# Recognising a strand edge on the prophage MuSo1 Cro/CI regulator

An exposed strand offers backbone hydrogen bonds to any partner that can line up beside it, but that partner must also suit the surrounding side chains. On the Cro/CI family transcriptional regulator of prophage MuSo1, from an unclassified Marinomonas, the site mixed carboxylates, aliphatic groups and aromatic rings. A nanobody had to meet them all while making up for the water displaced from polar atoms.

Target sequence: MTLDSNSRDIAMYARGDSMEPTIYSGDSLVIDKTMSSVTSDGGIYVINYDGELFVQRVQKQFHGTVEITSDNKNYGDIVIPSSDLNTLRIIGRVVWSGHPMI

Starting nanobody: QVQLQESGGGLVQAGDSLRLSCAASGRTLSNYWMGWFRQAPGKEREFVAASRGPTKSADSVKGRFTISRNNAKNTVYLQMNSLKPEDTAVYYCVATNKKPGLGKWEPEDFDYWGQGTQVTVSS

Co-folded model of the target and the binder:
Amino acid sequence: MTLDSNSRDIAMYARGDSMEPTIYSGDSLVIDKTMSSVTSDGGIYVINYDGELFVQRVQKQFHGTVEITSDNKNYGDIVIPSSDLNTLRIIGRVVWSGHPMI
Amino acid sequence: QVQLQESGGGLVQAGDSLRLSCAASGRTLSNYWMGWFRQAPGKEREFVAASRGPTKSADSVKGRFTISRNNAKNTVYLQMNSLKPEDTAVYYCVATNKKPGLGKWEPEDFDYWGQGTQVTVSS
């Protein structure tokens, strides 16, 4: 997969198991960097949290709080109040994922 | 040197609520994650919830347990609602200044541990 120079999309590979069964380690991801705002209906995003990059489900909640969830239920969820949002930067929304069958 | 002292455990019936407290001494922990692990008989210690401003909760307690803290008193609280027999465990207060991130949090991620308080939920 190749992004053209006018695209706001990027490609990367997922690492870890936090988003199983939705995304497995080694899956290819396409990220739309123009979608850098979290909505109340949520989505899967590449985020920078406290200086590290993650692929997580992110949803805006009441009073400007943000919830970061893992689809793998062994991980637990993080709720960030609006006063602490400076530790969170949204890189872009995952708009496609896939993996080789061989 | 950090000391953690739990209180508020006891015997309750299923459906009841209970509030645990943990007071820290030795230093101010405002930038630390403070929270709780629990260990049921014959089971491994498991993460329950923690706070450093942001909060993290295990899926098994989401919606039932609420963590809060009072940094001026160096104290973290665990409000446990809709208790079930499977919540029966020794609850340990924990703290760390490490950055364990968004991954699974294991007992080894936490430097400071209290002595534990027993919570028993009868059916």

Nothing was measured experimentally; all structures and binding effects were computational predictions. Numbering runs sequentially along each chain rather than by an antibody scheme.

Initially, Thr55 and Ser57 in the nanobody's CDR2 loop paired backbone to backbone with target Val79 and Asp77. In CDR3, Leu102 lay against target Tyr49, Phe54 and Ile78, while framework Lys62 formed salt bridges with target Glu67 and Asp77. Each variant carried swaps in the nanobody and was compared with the reference, the best design up to that point.

## Pro54Phe, Lys56Leu and Ser57Asn

This variant was predicted to bind the target far worse. In the starting CDR2, Pro54 rested on target Asp84, Lys56 hydrogen-bonded to the backbone of target Tyr75, and Ser57 paired with the strand. No reliable pose emerged after the swaps, so none could be singled out, and the starting design remained the reference.

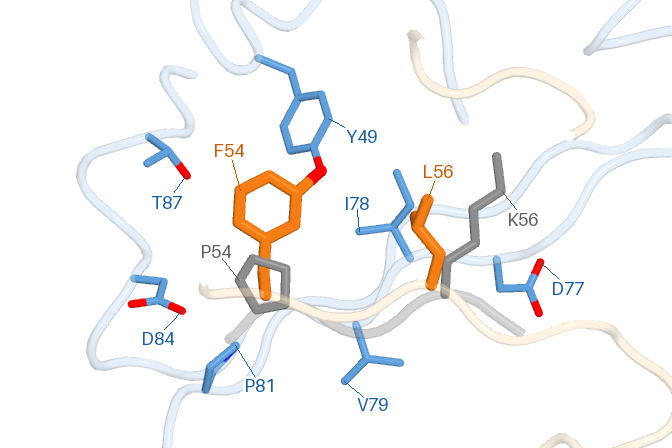
Pro54Phe and Lys56Leu near target Tyr49, Ile78 and Asp84, with old side chains gray, new ones orange and target residues blue. Dashes in these pictures mark polar contacts in a single prediction; only those that persist from model to model count as bonds in the text.

## Asp59Asn

Asp59Asn was a predicted gain for binding. In CDR2, Asp59 had touched target Lys73 while holding its negative charge near target Asp77. The neutral amide hydrogen-bonded to the Lys73 backbone and probably relieved that repulsion. Although nanobody Lys56 lost its hydrogen bond to target Tyr75, this variant became the reference.

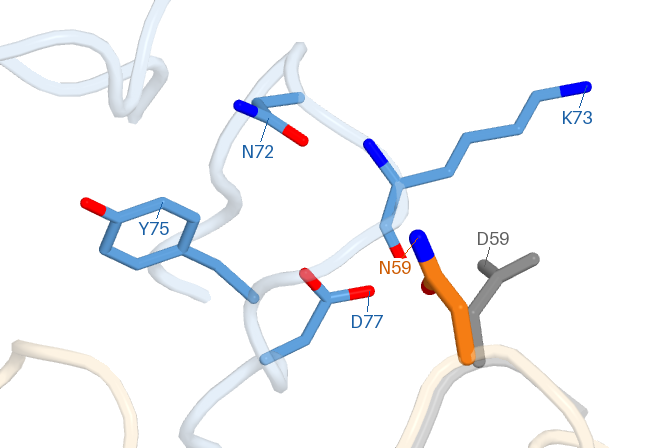
Asp59Asn beside target Lys73, Tyr75 and Asp77.

## Thr55Met, Asn59Gln and Gly103Asn

In the model, these swaps appeared to leave the nanobody better at binding. Met55 kept the backbone pairing with target Val79 and added packing against it. The longer Gln59 traded the hydrogen bond to target Lys73 for bonds to Asp77 and the Ser70 and Tyr75 backbones, while resting against Lys73 and Asp77.

In CDR3, Asn103 only grazed the target, as glycine had, and Lys99 lost its packing on target Asp50. The contacts pointed toward CDR2, although the comparison could not divide the credit. All three swaps were carried forward.

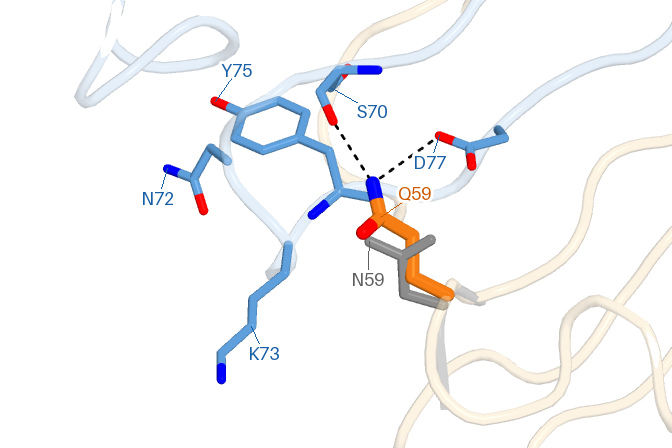
Asn59Gln among target Ser70, Lys73, Tyr75 and Asp77.

## Lys56Leu

For the Lys56Leu variant, the prediction was weaker binding. Leucine retained this CDR2 position's contacts with target Gly76 and Ile78 and added Asp77, but nanobody Gln59 lost its hydrogen bond to target Ser70 and its packing on Asp77. That disturbance, or the removal of a positive charge near an acid, may have outweighed the added contact. The reference stood.

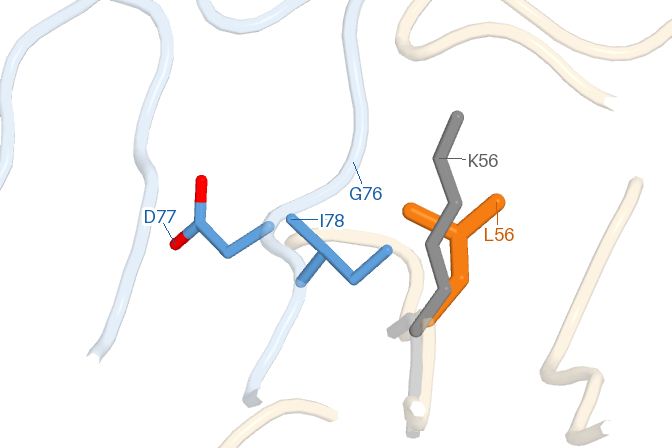
Lys56Leu against target Gly76, Asp77 and Ile78.

## Met55Thr, Gln59Asp and Lys104Asn

Together, these swaps were a large computed loss for binding. They removed the methionine lying on target Val79, returned an acid to the position facing target Asp77, and shortened the CDR3 side chain that met target Asn74 and Tyr75. Any of these could have contributed, since the variant could not be placed with confidence.

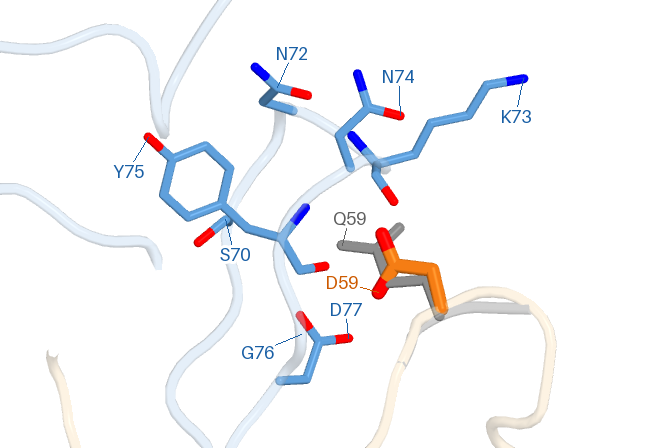
Gln59Asp, overlaid on the reference pose, near target Ser70, Lys73 and Asp77.

## Lys104Tyr

As modelled, Lys104Tyr left the nanobody much worse at binding. Lys104 had lain along target Asn74 and Tyr75, whereas the tyrosine variant had no dependable pose. A rigid ring was perhaps a poor substitute for a flexible, charged chain against this target loop.

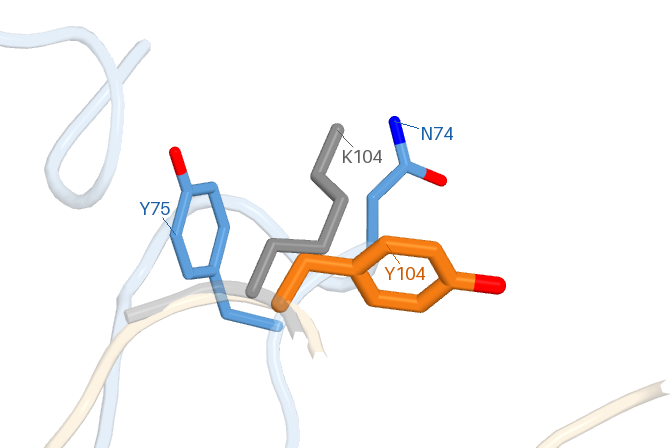
Lys104Tyr beside target Asn74 and Tyr75.

## Leu102Gln

The Leu102Gln variant was predicted to bind far more weakly. In the reference, Leu102 sat among target Tyr49, Phe54, Ile68 and Ile78; with glutamine, no convincing complex formed. Burying an amide in this hydrophobic patch would probably cost hydration while offering few hydrogen bonds in return.

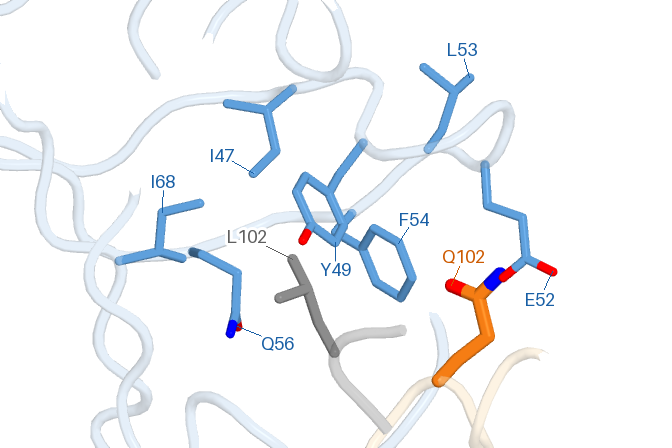
Leu102Gln, overlaid on the reference pose, among target Tyr49, Phe54 and Ile68.

## Gly53Tyr

Gly53Tyr was a large loss for predicted binding. Gly53 in CDR2 had only brushed target Pro81 and Asp84, yet its replacement left the pose unresolved. Lost contacts hardly explained this, but the loop may have needed glycine's small size or backbone freedom.

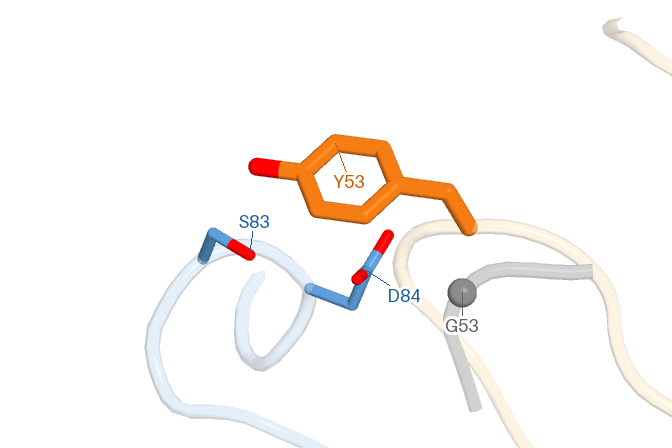
Gly53Tyr, overlaid on the reference pose, near target Ser83 and Asp84.

## Gln59Asp

In the model, Gln59Asp made the nanobody far worse at binding. Aspartate still touched target Lys73 but gave up glutamine's hydrogen bonds to target Ser70, Tyr75 and Asp77, and again set like charges close together. Nanobody Lys56 also slipped off target Gly76. Together with Asp59Asn, this suggested that a neutral amide suited the neighbourhood of Asp77 better than a carboxylate.

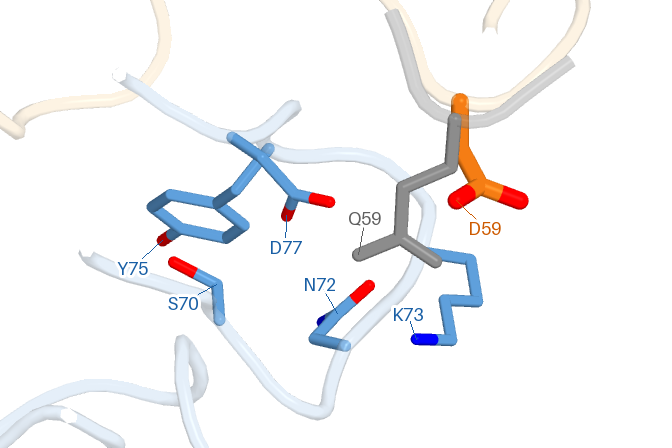
Gln59Asp among target Ser70, Lys73, Tyr75 and Asp77.

## Gly53Lys and Pro54Val

The prediction for this pair was much weaker binding. Pro54 had rested on target Ile78 and Asp84, with Gly53 at the rim of the interface, and the variant found no trustworthy pose. Both glycine and proline have unusual backbone preferences, so replacing them may have reshaped CDR2.

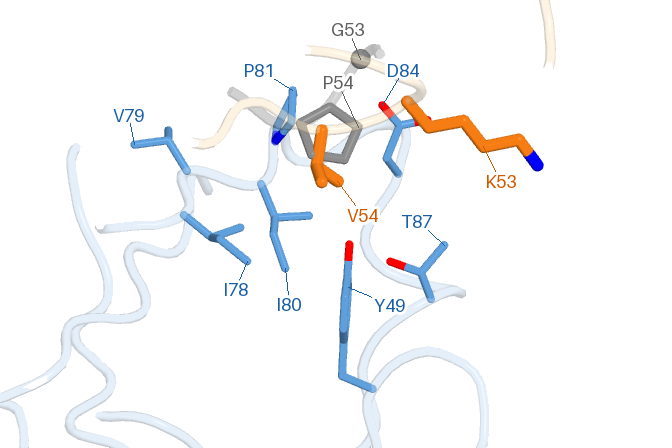
Gly53Lys and Pro54Val near target Ile78, Pro81 and Asp84.

## Gly53Tyr, Pro54Val and Gln59Asp

This combination was a heavy computed loss for binding. It altered the loop beside target Asp84 and removed the amide bonded to target Asp77, leaving new contacts undetermined. Gly53Tyr and Gln59Asp had each been damaging alone, so little could be learned about valine.

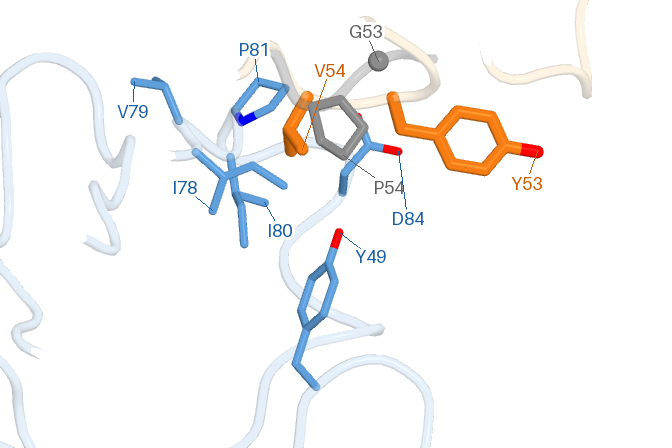
Gly53Tyr and Pro54Val, overlaid on the reference pose, near target Ile78, Pro81 and Asp84.

## Pro54Met and Lys99Ser

As modelled, these swaps appeared to leave the nanobody worse at binding. Met54 added target Tyr49 and Ile80 to proline's contacts, and Ser99 hydrogen-bonded to target Asp50, which lysine had only skimmed. However, nanobody Arg52 lost its salt bridge to Asp50, and Lys62 its packing on target Asp77. The local gains apparently did not cover the costs elsewhere, and neither swap was kept.

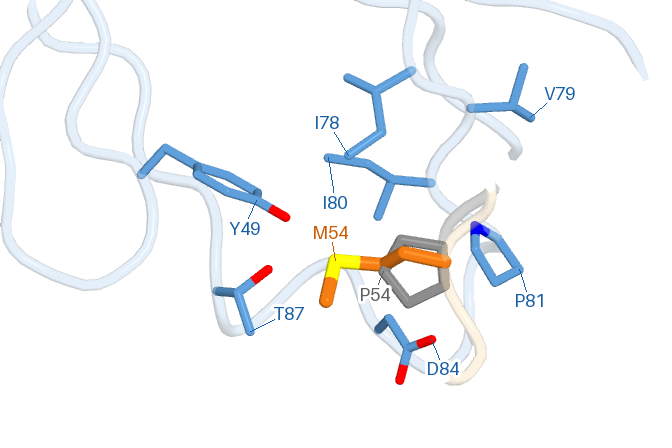
Pro54Met among target Tyr49, Ile78, Ile80 and Asp84.

## Ser57Lys

The Ser57Lys variant was predicted to bind far worse. Ser57 had paired with the backbone of target Asp77, and although lysine offered a complementary charge, no secure pose resulted. A long side chain may have hindered strand pairing, but the contacts did not establish a cause.

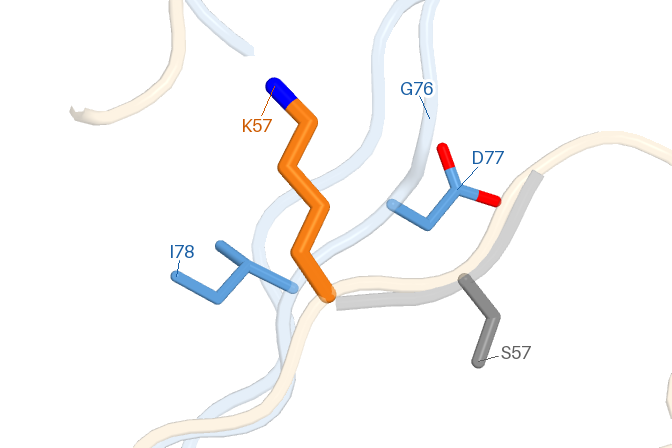
Ser57Lys, overlaid on the reference pose, beside target Gly76, Asp77 and Ile78.

## Pro54Tyr

Pro54Tyr was a large predicted loss for binding. Compact proline had fitted against target Ile78 and Asp84, while the tyrosine variant could not be reliably positioned. This isolated swap suggested that the position tolerated aromatic bulk poorly, depended on proline's backbone restraint, or both.

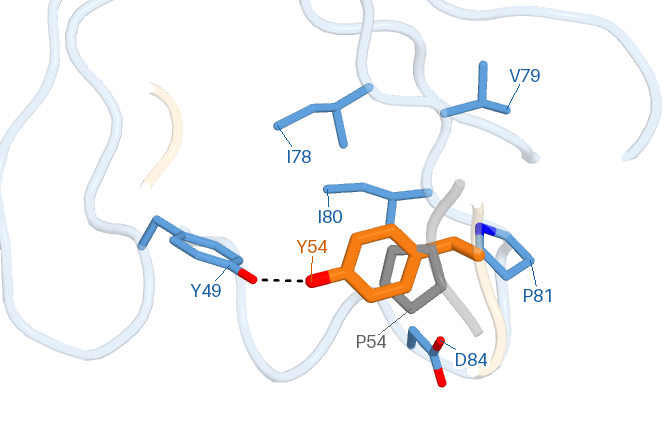
Pro54Tyr near target Tyr49, Ile78 and Asp84.

## Gly53Asp, Ser57Pro and Leu102Tyr

In the model, this set left the nanobody much worse at binding. Without a credible pose, the reasons were conjectural. Asp53 put an acid near target Asp84, Pro57 lacked the backbone NH available for pairing with target Asp77, and Tyr102 may have overfilled the hydrophobic patch that held leucine.

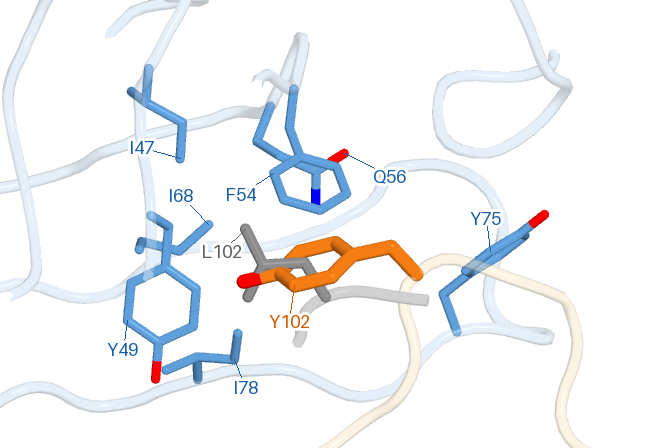
Leu102Tyr among target Tyr49, Phe54, Ile68 and Ile78.

## Gly53Lys, Gly101Val and Lys104Ser

For this variant, computed binding was far weaker. Gly53 had lightly touched target Pro81 and Asp84, and Gly101 in CDR3 had skirted target Tyr49. Enlarging them may have strained the loops, while serine probably lacked lysine's reach toward target Asn74 and Tyr75. The complex was too uncertain to distinguish these effects.

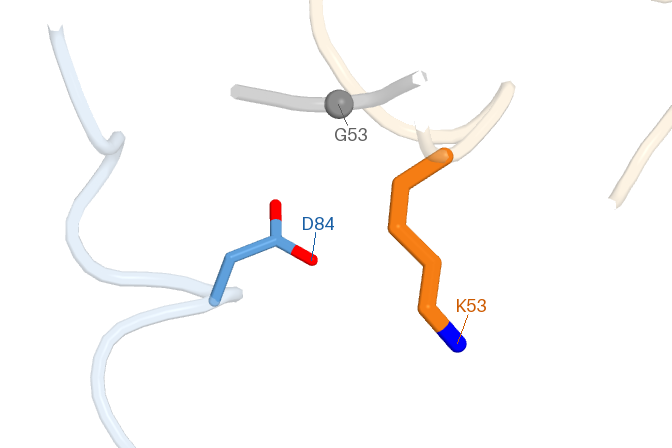
Gly53Lys, overlaid on the reference pose, beside target Asp84.

## Ser57Tyr

Ser57Tyr was a predicted loss for binding. Tyrosine preserved serine's backbone hydrogen bond with target Asp77 and gained nothing, so the contacts left the decline unexplained. Because lysine had fared worse here, size alone seemed an inadequate explanation. Serine was retained.

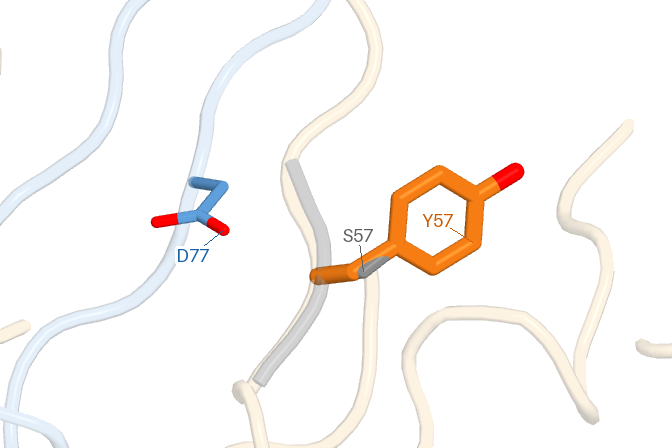
Ser57Tyr beside target Asp77.

## Lys56Leu and Pro100Leu

In the model, this pair appeared to leave the nanobody better at binding. Leu56 kept lysine's contact with target Ile78 but not Gly76, and neither proline nor leucine at CDR3 position 100 touched the target steadily. Nearby, however, Leu102 gained packing on target Gln56, and Asn103 formed hydrogen bonds to target Gln56 and Ser70. In exchange, nanobody Arg52 lost its salt bridge to target Asp50, and Gln59 its bonds to the target Ser70 and Tyr75 backbones.

Lys56Leu alone had been unfavourable in the same reference, so Pro100Leu made the difference in this setting, perhaps by letting CDR3 settle differently. Both swaps entered the reference.

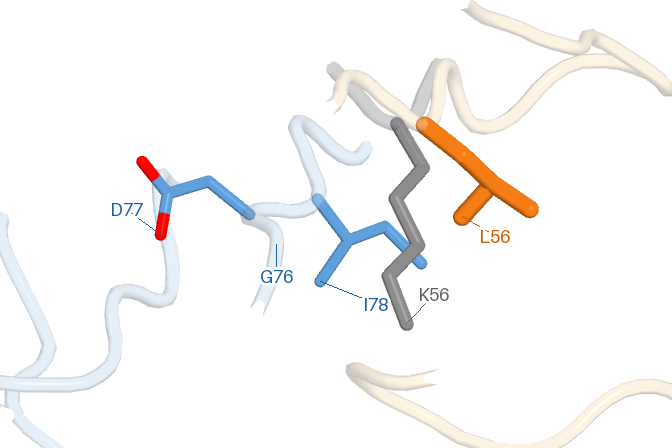
Lys56Leu near target Gly76, Asp77 and Ile78.

## Met55Ser

The Met55Ser variant was predicted to bind much worse. Serine maintained the backbone pairing with target Val79 but lost methionine's packing against it, and nanobody Asn103 lost a backbone hydrogen bond to target Gly76. The strand pairing apparently benefited from nonpolar cover, and Met55 stayed.

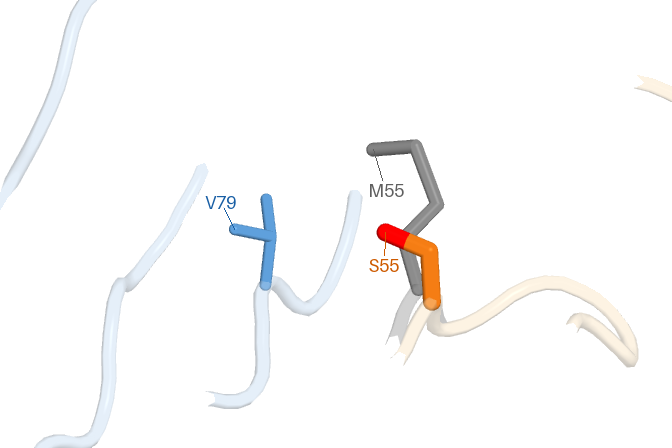
Met55Ser beside target Val79.

## The design with Thr55Met, Lys56Leu, Asp59Gln, Pro100Leu and Gly103Asn

The best design overall carried these five changes. It was predicted to bind far better than the starting nanobody, although confidence in its modelled interface was moderate.

Final sequence: QVQLQESGGGLVQAGDSLRLSCAASGRTLSNYWMGWFRQAPGKEREFVAASRGPMLSAQSVKGRFTISRNNAKNTVYLQMNSLKPEDTAVYYCVATNKKLGLNKWEPEDFDYWGQGTQVTVSS

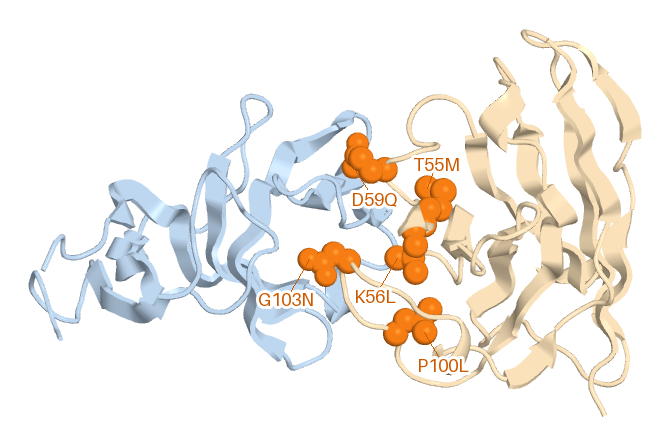
The final complex, with the target pale blue, the nanobody pale orange and side chains that differ from the start as orange spheres.

## What the target asked of a binder

The predictions favoured a CDR2 backbone paired with target Val79 and Asp77, with nonpolar methionine at nanobody position 55 and small serine at 57. Position 59 did best as a neutral amide, with glutamine able to hydrogen-bond to target Asp77. In CDR3, the preferred arrangement placed Leu102 in the hydrophobic patch, Asn103 within hydrogen-bonding reach of target Gln56, Ser70 and Gly76, and Lys104 against target Tyr75. Leucine at nanobody position 56 was favoured only alongside Leu100. Framework Lys62 supplied salt bridges to target Glu67 and Asp77, though it was never varied.

The predictions argued against an acid at 59, serine at 55, a polar amide at 102, lysine or tyrosine at 57, and tyrosine at 104. They also favoured leaving Gly53 and Pro54 intact, since every variant that changed either fared worse, even when the new side chain reached more of the target.